# Changes to a nanobody against a SnoaL-like domain protein

The target was a SnoaL-like domain-containing protein from Gammaproteobacteria.

Target sequence: MTTSETTIRAYIDAYNAFDIGKMCSLMHDDILFENITGEAVNLRTSGLDEFRQTAEQGKVWFSERLQTIKRIEDAGSHNVVEISYTAIVAVDLPNGLKKGDDLSLEGVSHFYITDGKISILRDFS

Starting nanobody, numbered sequentially: QVQLVESGGGLVQAGGSLRLSCGASGTIADFNLVGWYRQASGKQRELVASIDIFGRTNYADSVKGRFTISRDNAKNTVYLQMNSLKPEDTAVYYCKATAVFLPVPLHYWGQGTQVTVSS

Backbone model:
């Protein structure tokens, strides 16, 4: 297991444990995070403060969440991580999901790692 | 279920101003990105302006300097101030909101409001 794979797995474990502090500790201070559909950027955060603010929202919306790594591919400049996502909604959401509803999707995350820490994270769905 | 409701459209003379409002039945602050799109008859829908949860804005080149997008979370509303209107701004204007529940994006569209600019 490479150093990059160790960092990626630690990040996913922290996400699954709702450990925002650990997630942030695995990132550079100037982390760029993007959530993308096709070519559209749905959310962009710059730096740990913005990232933490959005990550803390996830703790409010879900009582359970799980990202399962299906595959990690080393693409040179970054790792391509195929992920299966499931969650249980904790509160009624403005999108029509109700408390207790199940949610699942498949996605791909690109992890750019510099000096053992995540410098860019892009979530595609 | 969340619904987006646009208001403030209408008929205006060239050089005039309108302010569009986008309200949500849920909390607009839950949306990470809110944007205004427009569709003229026979044309593709195009992005006009967007504002994210951190206040960062983006504008189409055709409206820069004339249009301003803003967000008022206390009033649960996103506004598009349209100044120096031109006949080519005539279109149906749609509000779009995107919520990201990491990593899941969900998108919502309003029904649209007509803006007509007469020469």

All structures and outcomes here were computed, so they are plausible predictions that no measurement has verified.

## D30->P/P103->G

In the starting nanobody, the first template, D30 of CDR1 grazed target W61. P103 of CDR3 lay against target Y85 and D123, with a backbone hydrogen bond to N35. Computed against the template, the mutant was negative for binding. G103 kept the bond but lost the packing, and P30 brushed target Q57. Losing proline's bulk and rigidity at 103 may have hurt, though neither change was tested alone.

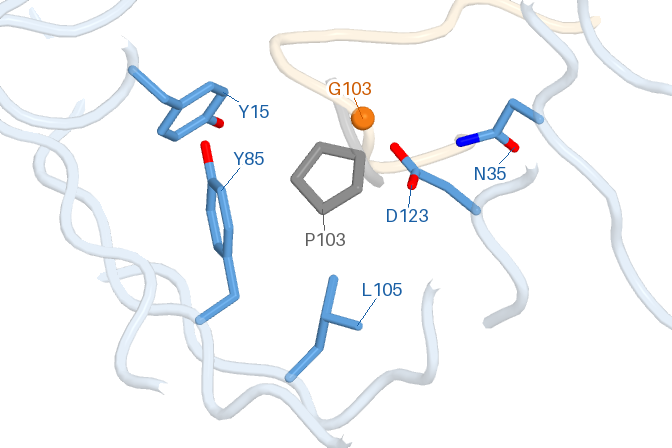
P103->G near target N35, Y85 and D123, with the old side chain gray, the new one orange and target residues blue. The close-ups each come from a single predicted structure, whose polar contacts are dashed; the description keeps to bonds found in a majority of the models.

## N32->L/T98->F

Binder N32 (CDR1) touched target L43, and T98 (CDR3) touched target N42. Relative to the template, predicted binding deteriorated. F98 still met N42, but L32 had no stable partner. Either the lost contact or the bulky ring could have been responsible.

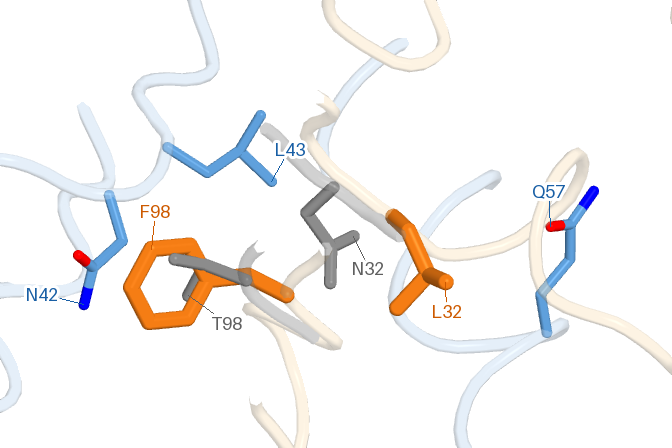
N32->L/T98->F beside target N42 and L43.

## F101->L

Binder F101 (CDR3) rested among the hydrophobic target residues W61, F62 and L93. According to the prediction, leucine made the binder no better or worse at holding the target. L101 reached the same residues, suggesting that the aromatic ring was dispensable.

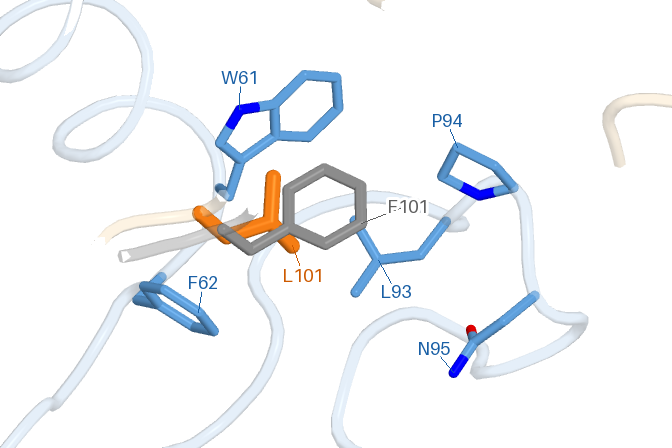
F101->L among target W61, F62 and L93.

## R56->Y/L102->T

Binder R56 (CDR2) formed a salt bridge with target E50 and hydrogen-bonded to the R44 backbone. Binder L102 (CDR3) touched target F33 and A55, its backbone bonding to Y15. The computed effect on binding was negative. Y56 hydrogen-bonded to E50 but offered no charge, while T102 lost A55. Both a missing charge and a shorter, more polar side chain were plausible costs.

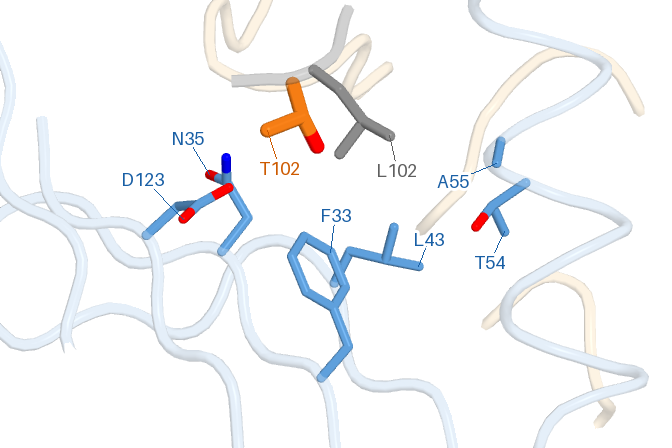
L102->T near target F33 and A55.

## D30->N/F101->N

Binder D30 skimmed target W61, while F101 sat against target W61, F62 and L93. Modelled binding remained about the same. N30 brushed target Q57, and N101 kept W61 and F62 while hydrogen-bonding to the target's G58 backbone. Binder L106 picked up W61 and L93, perhaps compensating for the missing ring.

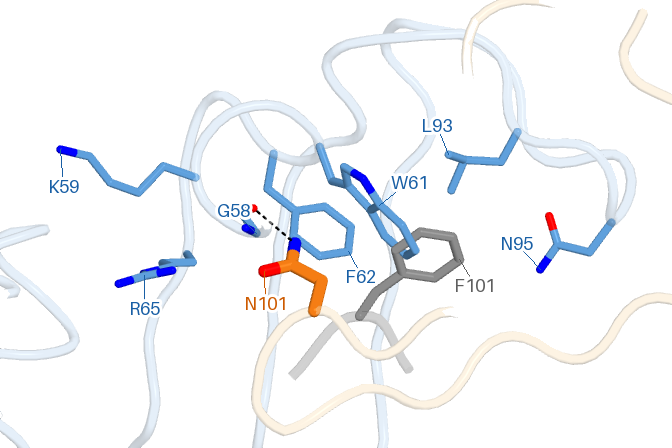
F101->N near target G58, W61 and F62.

## A99->M/L102->M

In CDR3, A99 had no lasting target contact, and L102 lay against target F33 and A55. The prediction made this mutant better at holding the target, and it became the template. M99 reached target W61 and P94, while M102 kept leucine's contacts and added target F51 and T54. Long, flexible nonpolar side chains probably filled unused space, although the credit could not be divided.

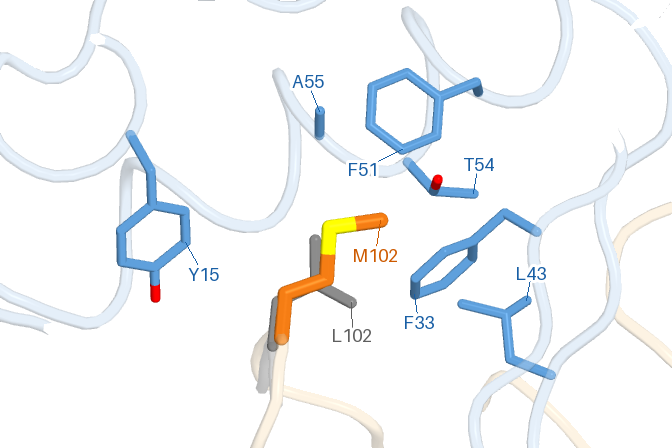
L102->M among target F33, F51, T54 and A55.

## N32->V/L33->K

In CDR1, N32 touched target L43 and L33 touched target N42. Computed against the new template, the pair was flat for binding. V32 retained L43, and K33 hydrogen-bonded to the target's V41 backbone. That bond may have offset the N42 packing lost at binder positions 33 and 100.

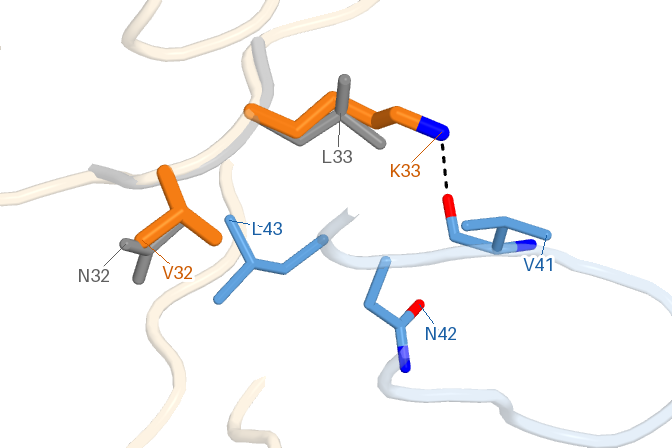
N32->V/L33->K beside target V41, N42 and L43.

## V104->I

Binder V104 (CDR3) leaned on target Y85 and L105. Predicted binding stayed level with the template. Isoleucine also reached target L103, so this hydrophobic patch seemed to accept an extra carbon without rewarding it.

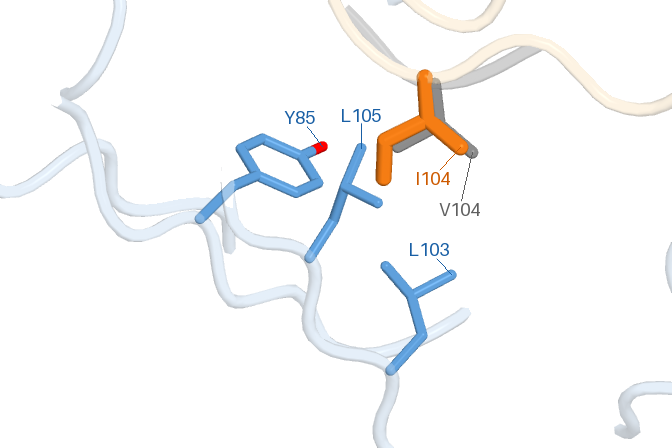
V104->I against target Y85, L103 and L105.

## N32->S/R56->N

Binder N32 met target L43, and R56 held target R44 and E50. According to the prediction, the mutant was worse at holding the target. S32 kept L43, but N56 made no stable contact, and binder F54 lost target T54. The contacts pointed toward position 56, without isolating it.

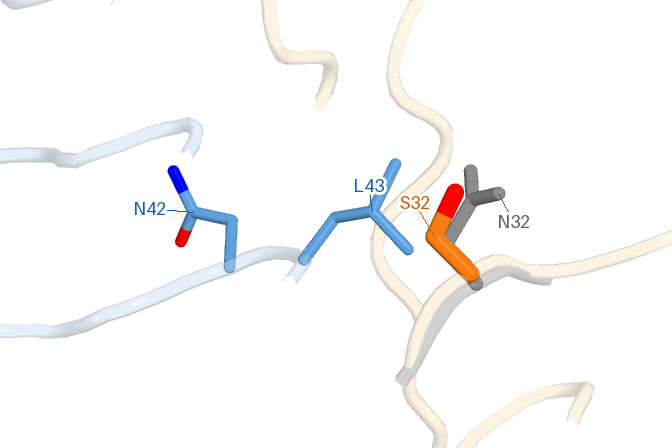
N32->S beside target N42 and L43.

## V100->A

Binder V100 (CDR3) nestled against target N35, N42 and L43. The computed outcome was flat for binding. A100 kept those neighbors and added a backbone hydrogen bond to N35. Binder F101 exchanged target F62 and L93 for Y15 and M23, and binder M102 lost its bond to Y15. Gains and losses along the loop apparently cancelled.

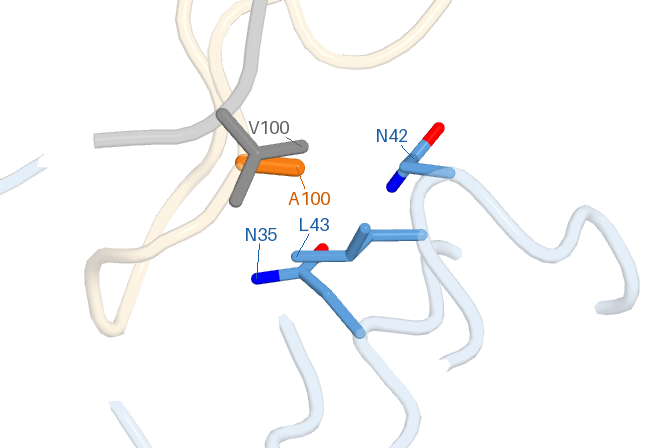
V100->A among target N35, N42 and L43.

## L33->N

Binder L33 lay against target N42. Modelled binding was essentially unchanged. N33 only grazed target V41 and N42. Elsewhere, binder H107 gained a hydrogen bond to target T37, and binder R56 lost its bond to target R44. Leucine's packing at 33 seemed expendable.

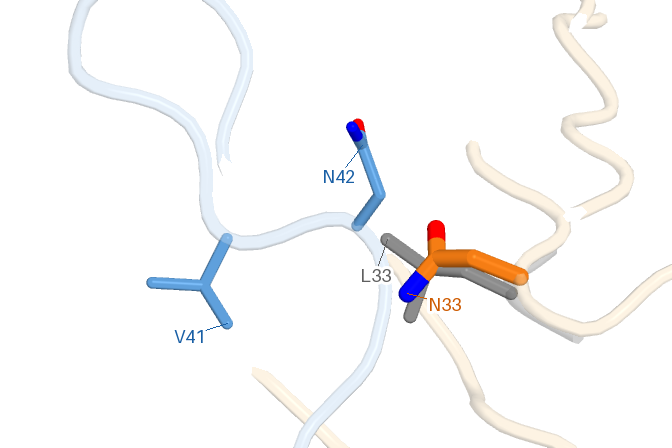
L33->N beside target V41 and N42.

## L33->N/V104->K

The template's L33 touched target N42, and its V104 touched target Y85 and L105. The prediction gave this mutant a weaker hold on the target. N33 skimmed N42, and K104 kept only L105. Since L33->N alone had been neutral, lysine was the likely cause, presumably because burying a charge in a hydrophobic patch is costly.

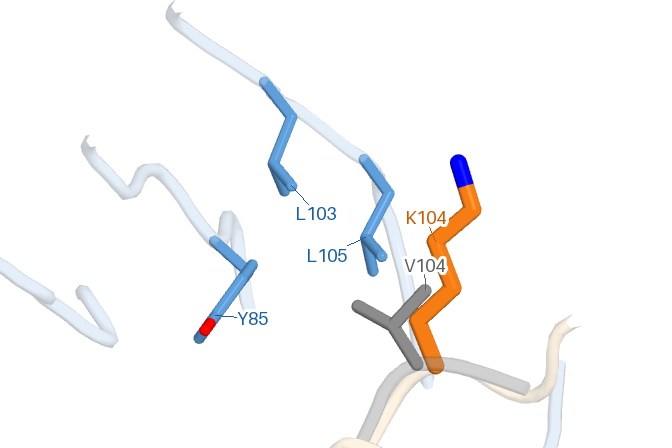
V104->K near target Y85, L103 and L105.

## D52->F/R56->S

In CDR2, D52 brushed target R44, while R56 bonded to target R44 and E50. Computed against the template, the pair was negative for binding. F52 spread over target V41, L43 and R44, but S56 found no steady partner. The added packing may have been too little to replace arginine, or the ring may itself have fitted poorly.

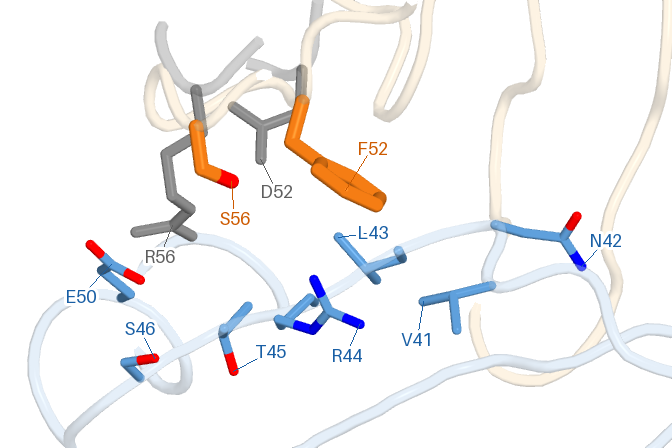
D52->F/R56->S near target V41, L43, R44 and E50.

## R56->A/T98->D

Binder R56 engaged target R44 and E50, and T98 rested on target N42. Predicted binding deteriorated sharply. A56 lost both partners, D98 scarcely reached N42, and binder F54 lost target T54. Removing a positive charge while adding a poorly paired negative one may have compounded the damage.

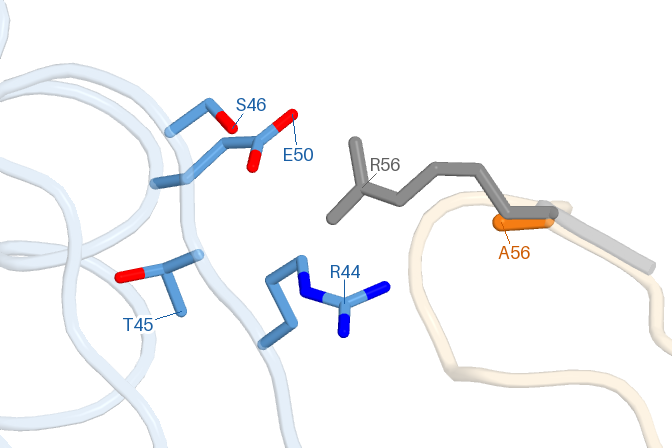
R56->A near target R44 and E50.

## F101->L/P105->S

In CDR3, F101 touched target W61, F62 and L93, while P105 only skirted target N35, T37, N42 and S125. According to the prediction, the mutant held the target better, and both changes entered the template. S105 hydrogen-bonded to T37 and S125. L101 now lay against target F62 and Y85, its backbone bonding to Y15.

F101->L alone had been neutral in the first template, which suggested that the gain came from placing a hydroxyl among polar partners. Replacing proline may also have let leucine settle differently.

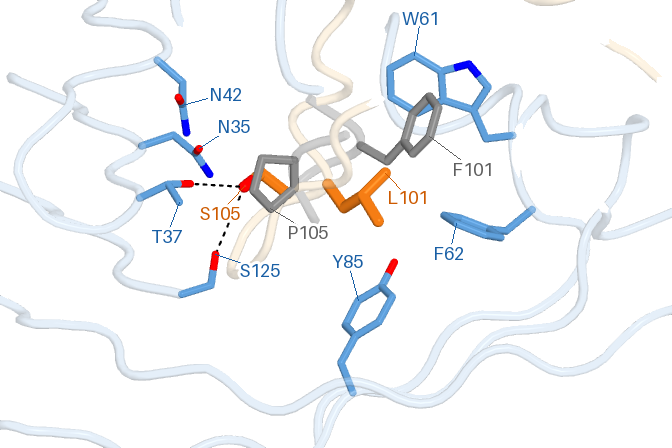
F101->L/P105->S near target T37, F62, Y85 and S125.

## I53->M

Binder I53 (CDR2) touched target Q57. The computed outcome was positive for binding, and the change was carried forward. M53 instead met target L43 on a strand and Q53 and T54 on a helix. Its longer, unbranched side chain probably spanned these elements more easily.

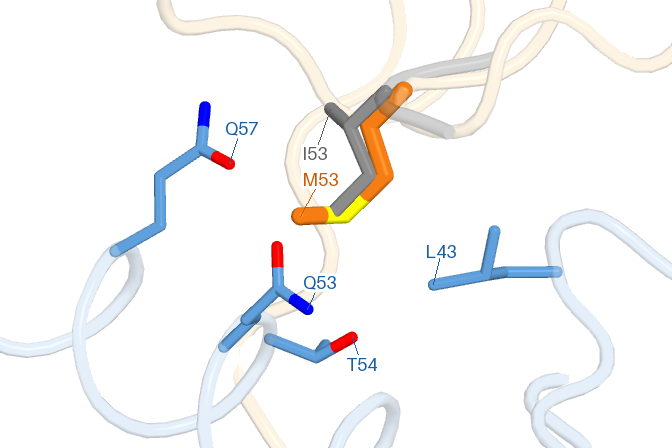
I53->M among target L43, Q53, T54 and Q57.

## A29->S/R56->K

Binder A29 (CDR1) had no stable target contact, and R56 still held target R44 and E50. Relative to the template, predicted binding persisted about unchanged. S29 stayed unengaged, and K56 merely grazed R44, so the contacts did not explain the tolerance. Unlike the other replacements at 56, lysine kept a positive charge, which may have mattered more than a fixed salt bridge.

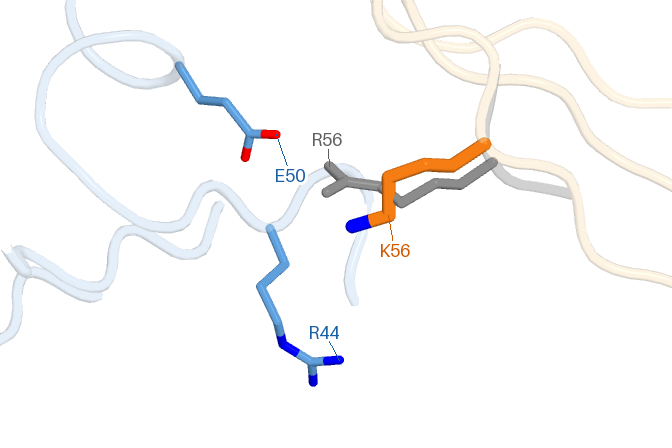
R56->K near target R44 and E50.

## Y108->W

Binder Y108 (CDR3) lay on the target loop at P94 and N95. The prediction made tryptophan no better or worse at holding the target. W108 added target L93 and a hydrogen bond to the P94 backbone. Such a bond may simply have replaced one to water.

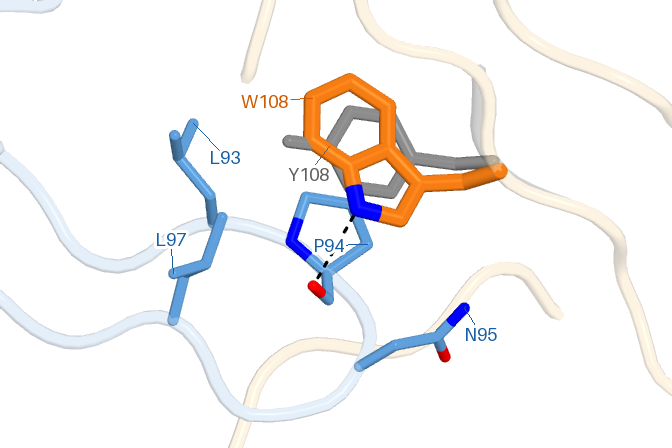
Y108->W against target L93, P94 and N95.

## The final design and what the predictions favored

The best design carried I53->M/A99->M/F101->L/L102->M/P105->S. Its predicted binding was far better than that of the starting nanobody, and its interface was modelled with confidence.

Final sequence: QVQLVESGGGLVQAGGSLRLSCGASGTIADFNLVGWYRQASGKQRELVASIDMFGRTNYADSVKGRFTISRDNAKNTVYLQMNSLKPEDTAVYYCKATMVLMPVSLHYWGQGTQVTVSS

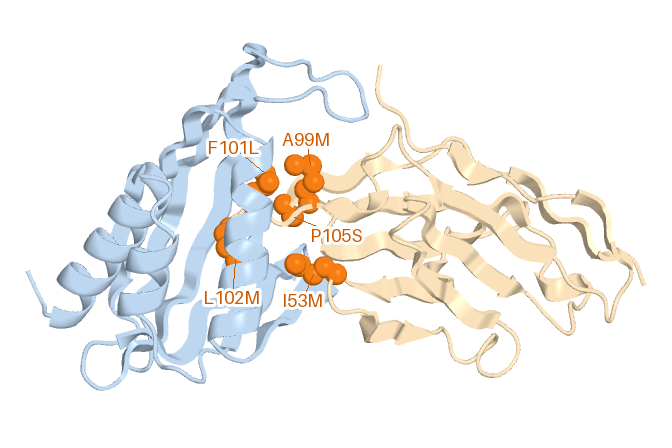
The final complex, with the target pale blue, the binder pale orange and the changed side chains as orange spheres.

CDR3 carried most of the interface. The predictions favored long nonpolar side chains at binder 99 and 102, tested together, facing target W61 and the F33/F51/A55 patch respectively. They also favored keeping proline at binder 103 and valine or isoleucine at 104, with serine at 105, alongside leucine at 101, to bond with target T37 and S125. In CDR2, they favored methionine at 53 and a positive charge at 56, near target E50. Binder positions 33, 100, 101 and 108 tolerated the replacements tried.

The predictions argued against lysine at binder 104 and, on the evidence of paired changes, against an uncharged residue at 56, phenylalanine or aspartate at 98, threonine at 102 and glycine at 103.